Side-chain swaps in a minibinder against a primase/NTPase domain protein

The target is the DNA primase/nucleoside triphosphatase C-terminal domain-containing protein from Eubacteriales.

Target sequence: METVKRSSNNVIEFLQSEGYIRFKADSEASSKALYEAYQRWCEDNAQKPMSANRLSSELAQNESLYNVEATNNVYAAGKWVRGFIGVEVLSLLPY

Starting minibinder: SIPPSQVSDATYRAMIRWGRKNAPDEILPYYGAYGDARGPEEKQRARIRLIEQLRRLMRAAAQ

A model of the two together, with the target as the first chain:
């Protein structure tokens, strides 16, 4: 269903949200994991997700604002993948 | 030099940054062991081994 509001940059709203990601030195997250967290936030907030490129570009173009560093060397499942240093995806709510 | 167990978090971060850029394949098994470690004892041992590997690589690169 198309939203009544014109598309705004909901990527920024996601990056300012709580409960999905955390900006923390020494943390890392793959671009895939970040986009999946963003998609969960979109679903929970009745938002239409923008592209993975829009999410990654916001972080990569504003590294000093978010205190993150774009890299191809985030560890995931035995290999290096694309992502960011300085941010982590939070696990699902504790039970 | 400072024993690996006493290396500050700031120095550790800088060493990791160097390793990601300069020797990613050579640190991957060590960084993976750190990332996969369960519990504080295993994590500390993995961090020590990773620092030792990074020092070896940094010394080799300085020749």
């Amino acid at each position: 269903m198309e939203t009544v509001k014109r598309s705004s940059n909901n990527v920024i709203e996601f990056l300012q949200s709580e409960g999905y990601i955390r900006f923390k030195a020494d943390s890392e997250a793959s671009s895939k994991a970040l986009y999946e967290a963003y998609q969960r936030w979109c679903e929970d907030n009745a938002q239409k997700p923008m592209s993975a490129n829009r999410l990654s570009s916001e972080l990569a173009q504003n590294e000093s604002l978010y205190n993150v560093e774009a890299t191809n060397n985030v560890y995931a499942a035995g290999k290096w993948v694309r992502g960011f240093i300085g941010v982590e995806v939070l696990s699902l709510l504790p039970y | 030099s400072i024993p690996p167990s006493q290396v500050s978090d700031a120095t550790y971060r800088a060493m990791i940054r160097w390793g990601r850029k300069n020797a990613p394949d050579e640190i991957l098994p060590y960084y993976g062991a750190y990332g996969d470690a369960r519990g504080p004892e295993e994590k500390q041992r993995a961090r020590i081994r990773l620092i030792e590997q990074l020092r070896r690589l940094m010394r080799a690169a300085a020749q």

The structures and binding effects described here may be plausible, but all are computed and none has been measured.

Trial 1 makes the swap D36L in the starting design, the first baseline. D36, on the binder's second helix, lies against target Y75 and hydrogen-bonds to it. The variant is a poorer predicted binder and is set aside. The model cannot place it reliably, but a leucine side chain cannot hydrogen-bond, which may be the cost.

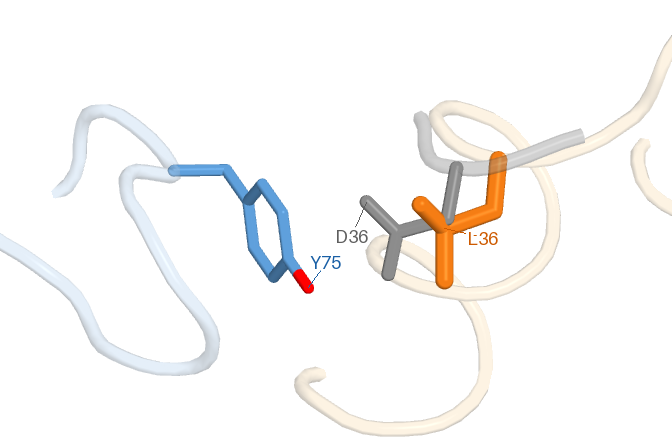
D36L beside target Y75, with the old side chain in gray, the new one in orange and target residues in blue. Here and below, any dashes link polar atoms that lie close in one sampled model; a bond that most other predictions lack is treated as absent in the text.

Trial 2 combines R13L and D25E. R13, on the first helix, forms a salt bridge with target D26, while D25, on the second, only grazes target W80. The pair is expected to help, and it becomes the baseline. L13 rests against D26 without the salt bridge, and E25 is as marginal as D25 was. These contacts don't explain the gain, and this trial alone cannot credit either swap.

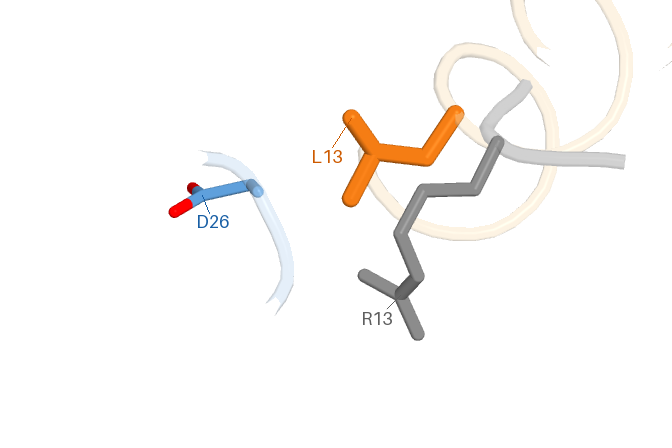
R13L beside target D26.

Trial 3 changes the second helix with L28F and D36E. L28 sits against target Y75, K79 and W80, and D36 has its hydrogen bond to Y75. By the model, the result is far less likely to bind, so both swaps are dropped. No dependable bound structure emerges. A bulky ring or a longer acid could each disturb the fit around Y75.

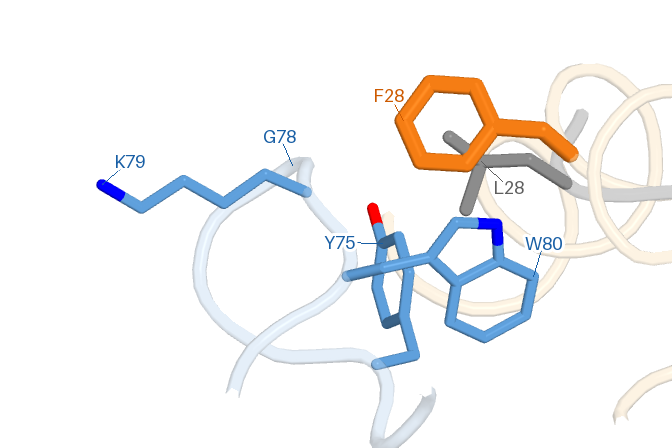
L28F among target Y75, G78, K79 and W80.

Trial 4 pairs E25D with I27V. Binder E25 only brushes target W80, whereas I27 packs against it. Together the swaps are predicted to destabilize the complex, and the baseline stays. Both new residues make only glancing contact with W80. Valine is a carbon shorter than isoleucine, so lost packing is a likely cause, though the swap at 25 may contribute.

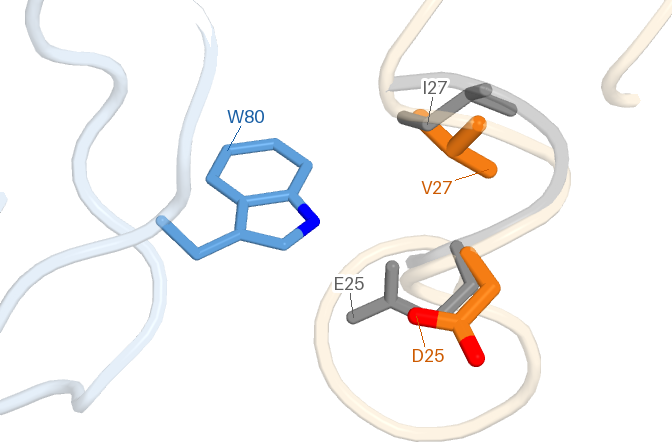
I27V and E25D near target W80.

Trial 5 is D36M, replacing the aspartate that hydrogen-bonds to target Y75. This is expected to hurt badly and is not kept. The model gives no trustworthy placement. Methionine is flexible but largely nonpolar, and presumably cannot stand in for a carboxylate next to the tyrosine.

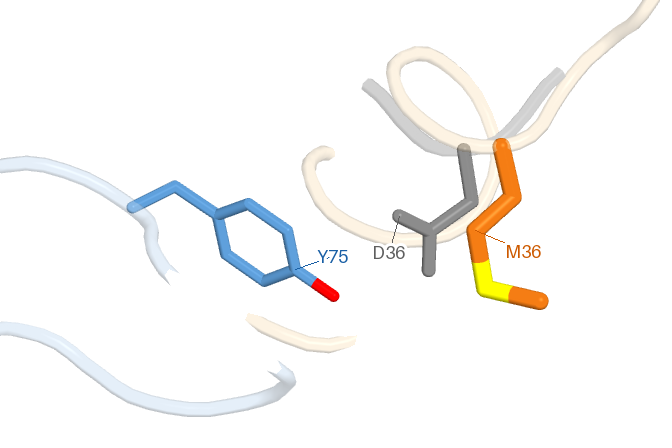
D36M beside target Y75.

Trial 6 tries D36E alone at the same contact with target Y75. The variant is expected to be a weaker binder, so D36 stays. E36 still touches Y75 and hydrogen-bonds to it, so the contacts don't account for the drop. Perhaps the longer chain pays more in strain or lost flexibility to make the same bond.

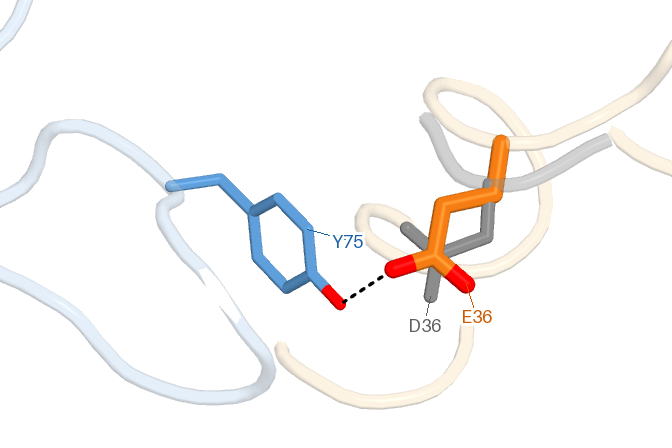
D36E beside target Y75.

Trial 7 makes G35A on the second helix, where the glycine has no consistent contact with the target. The swap is predicted to stabilize the complex greatly, and it joins the baseline. A35 now lies against target Y75. Its methyl group probably fills a small gap by the ring, and since alanine favors a helix more than glycine does, it may also steady this part of the binder.

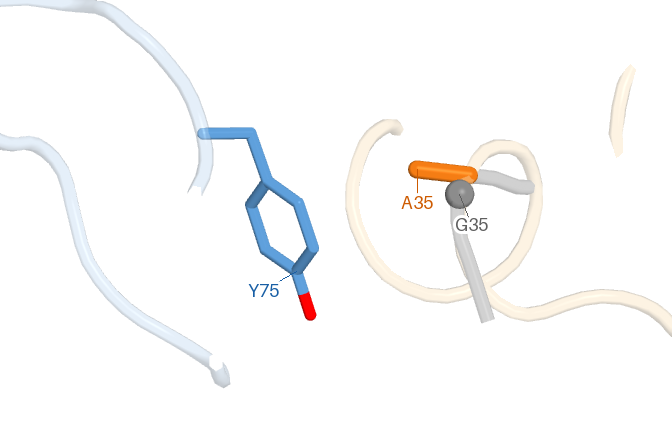
G35A beside target Y75.

Trial 8 is R20K, on the first helix. R20 forms a salt bridge with target E28, has backbone hydrogen bonding with target N73 and leans on target I85. Predicted binding is essentially unchanged, and the baseline keeps arginine. K20 preserves the salt bridge and hydrogen bonding and contacts N73 and W80 in place of I85, while binder L13 picks up target A25. Either long, positive side chain seems to serve.

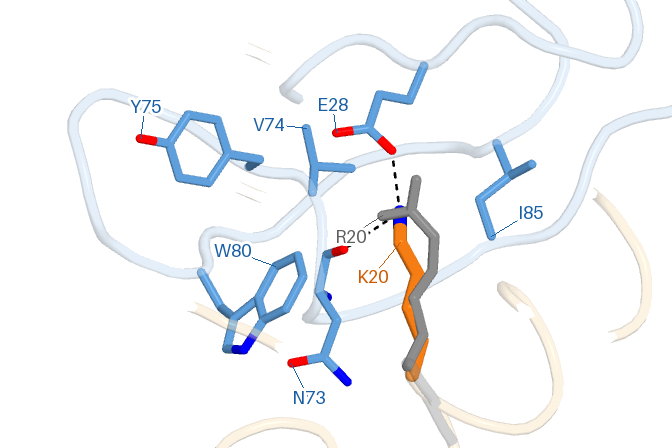
R20K among target E28, N73, V74, Y75, W80 and I85.

Trial 9 makes L28V. In the current baseline, the leucine nestles among target Y75, G78, K79 and W80. The valine version is a much poorer predicted binder and is discarded. V28 still meets Y75, K79 and W80 but no longer reaches the loop residue G78. Its shorter reach probably loosens the fit, and its branching near the backbone is less suited to a helix.

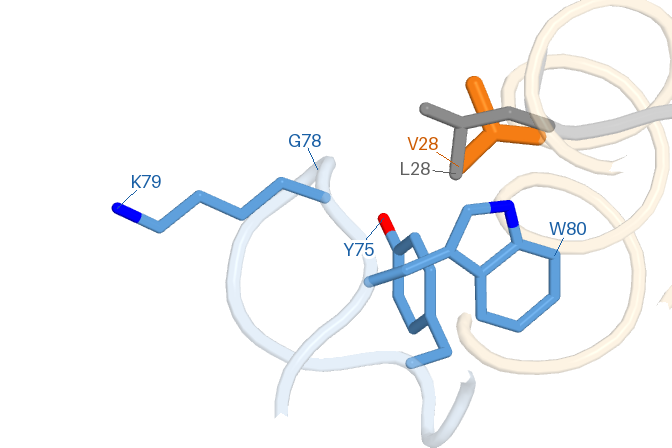
L28V among target Y75, G78, K79 and W80.

Trial 10 is L13Q, at the leucine resting on target D26. The model rates this variant more likely to bind, making it the new baseline. Q13 keeps the contact, and binder R17, a helical turn away, gains a salt bridge to D26. A neutral polar side chain may suit the acidic loop better than leucine while leaving D26 free to pair with R17, which the original arginine at 13 may have hindered.

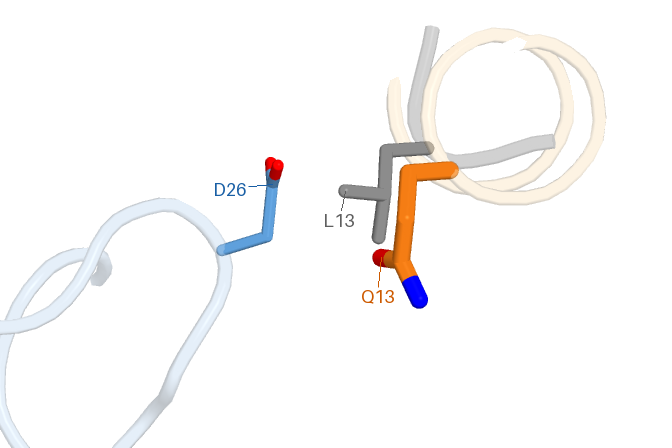
L13Q beside target D26.

Trial 11 makes D36I, again at the hydrogen bond to target Y75. It is expected to hurt, and the baseline is unchanged. I36 hardly reaches Y75, and binder R20 loses its packing against target N73 and W80. Removing the polar contact may let the binder shift enough to affect its other helix.

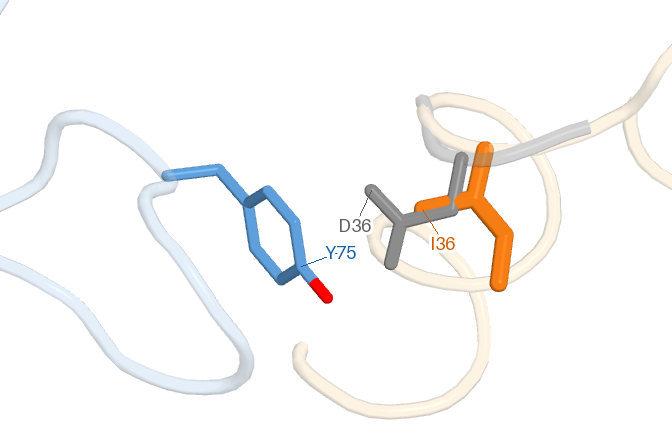
D36I beside target Y75.

Trial 12 tries L28Q in the patch formed by target Y75, G78, K79 and W80. A far weaker binder is expected, so leucine stays. Q28 hydrogen-bonds to the backbone of G78 but keeps its packing only with W80. The new bond apparently cannot repay the nonpolar contact given up.

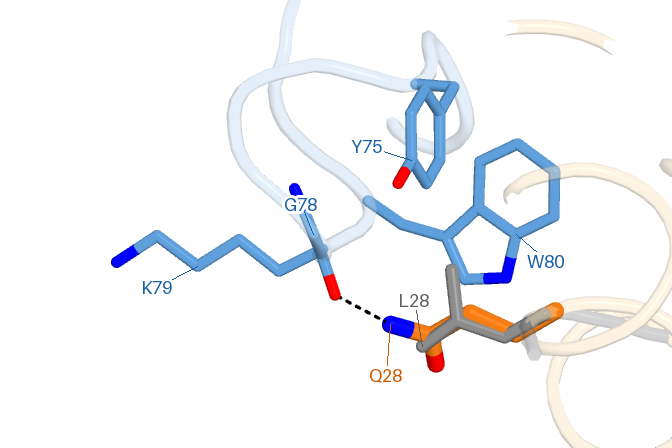
L28Q among target Y75, G78, K79 and W80.

Trial 13 combines R20E and A35L. R20 pairs with target E28 and contacts N73, W80 and I85, while A35 sits on target Y75. The combination is predicted to destabilize the complex severely and is dropped. There is no reliable structure to inspect. Glutamate could repel E28 and leucine could crowd Y75, but the trial doesn't separate these effects.

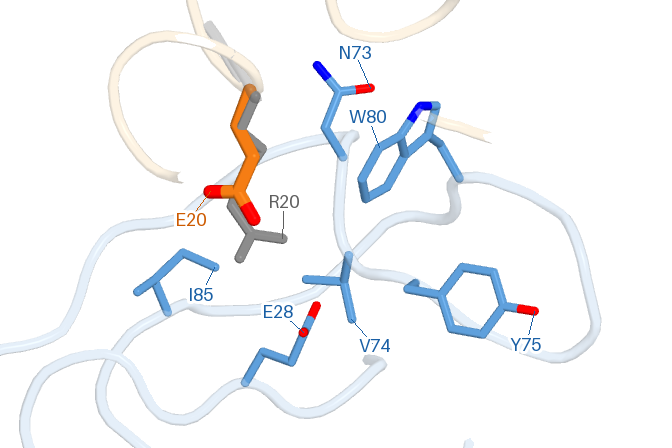
R20E, overlaid on the baseline's pose, with target E28, N73, V74, Y75, W80 and I85.

Trial 14 makes R17Q and G32D. R17 holds the salt bridge to target D26, and G32, on the second helix, just skims target Y75. This variant is much less likely to bind, by the model, and neither swap is kept. Its position on the target is uncertain. Losing the salt bridge could be responsible, as could forcing a charged group into the space beside Y75.

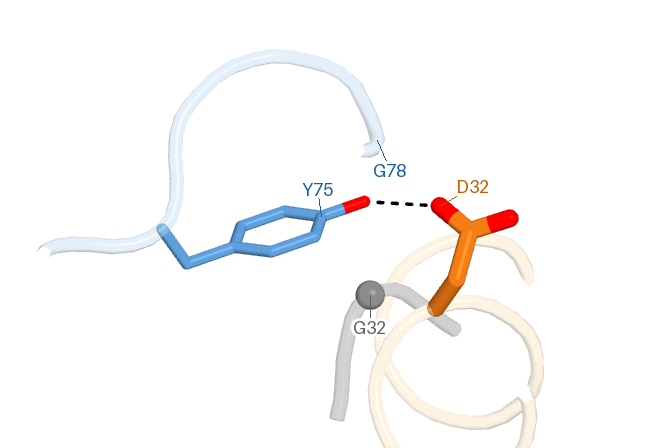
G32D near target Y75 and G78.

Trial 15 is R20A, at the arginine that bridges to target E28 and lies across N73, W80 and I85. The result is a far poorer predicted binder, so R20 remains. A20 retains only its backbone hydrogen bond to N73, and binder Y31 stops packing against target E28. The long side chain likely supplies both charge pairing and support for neighboring contacts.

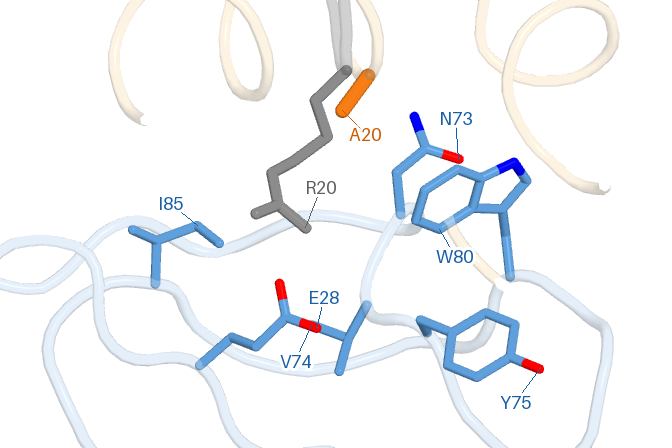
R20A among target E28, N73, V74, Y75, W80 and I85.

Trial 16 tries R20F at the same site by target E28 and N73. The swap is expected to hurt a great deal and is rejected. The model finds no convincing way to dock the variant. Bulk alone seems insufficient here, since a rigid, uncharged ring cannot pair with E28 as arginine and lysine do.

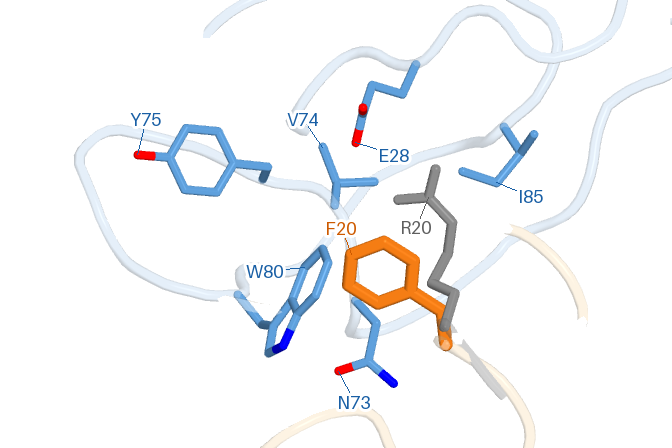
R20F, overlaid on the baseline's pose, with target E28, N73, V74, Y75, W80 and I85.

Trial 17 pairs Q13R with I27G. Q13 touches target D26, and I27 lies against target W80. The variant is expected to be a much weaker binder, and the baseline holds. Its contacts can't be read with confidence. Glycine would remove the packing on W80 and could loosen the second helix, though arginine at 13 may share the blame.

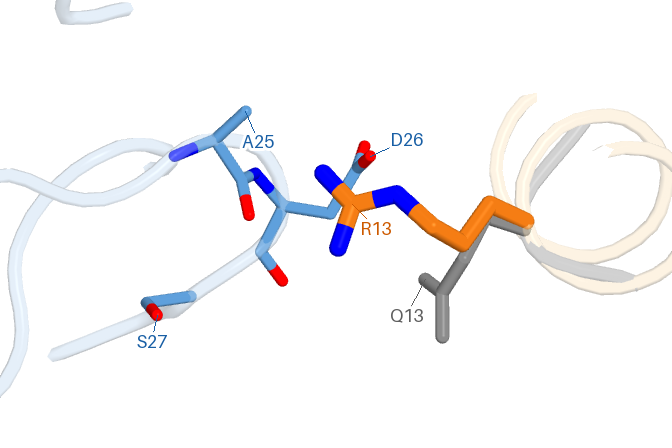
Q13R, overlaid on the baseline's pose, with target A25, D26 and S27.

Trial 18 makes Y31I on the second helix. Y31 hydrogen-bonds to target E28 and fits against E28, Y75 and W80. The swap is predicted to destabilize the complex sharply and is not carried forward. No well-defined complex results. Isoleucine has neither the hydroxyl nor the broad ring, so it probably gives up both polar and aromatic contacts.

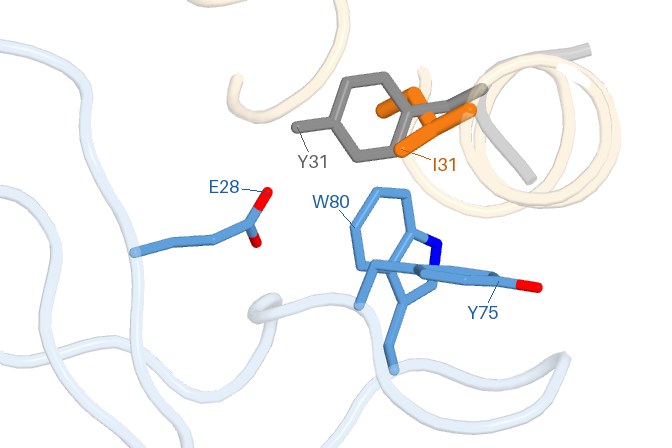
Y31I, overlaid on the baseline's pose, with target E28, Y75 and W80.

The best design overall is the one from trial 10, which differs from the start by R13Q, D25E and G35A. It is a far better predicted binder than the starting design, and its interface is modelled with confidence.

Final sequence: SIPPSQVSDATYQAMIRWGRKNAPEEILPYYGAYADARGPEEKQRARIRLIEQLRRLMRAAAQ

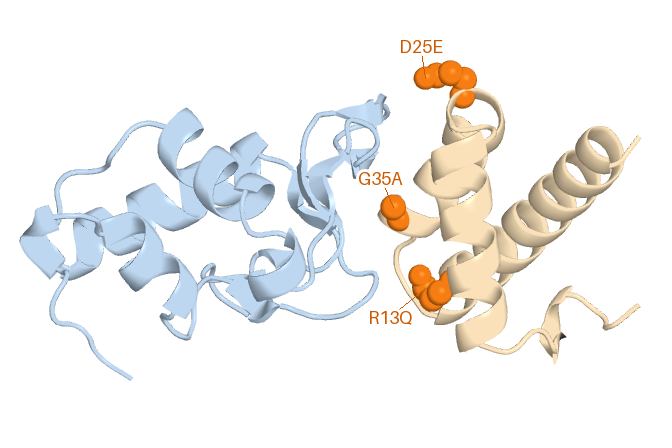
The whole final complex, with the target in pale blue, the binder in pale orange and the side chains that differ from the start as orange spheres.

The predictions favor a binder whose second helix fits closely over the target's strand residues Y75 and W80. That means leucine at binder position 28, tyrosine at 31 and alanine at 35, with isoleucine at 27 and the untested P24 also lying against W80. At 36 they favor aspartate, a short hydrogen-bond partner for Y75, over both glutamate and the nonpolar residues tried.

On the first helix, they favor a long, positive side chain at 20, either arginine or lysine, to pair with target E28. Near target D26, the preferred arrangement is a neutral, polar glutamine at binder position 13, with R17 supplying the salt bridge.

By the model, the things to avoid are a shorter or polar residue at 28, an uncharged one at 20, isoleucine in place of the tyrosine at 31, and glycine at 35. Smaller residues at 27, phenylalanine at 28, leucine at 35, glutamine at 17 and acids at 20 or 32 also look unfavorable, but each appears only alongside another swap, so the case against them is less certain.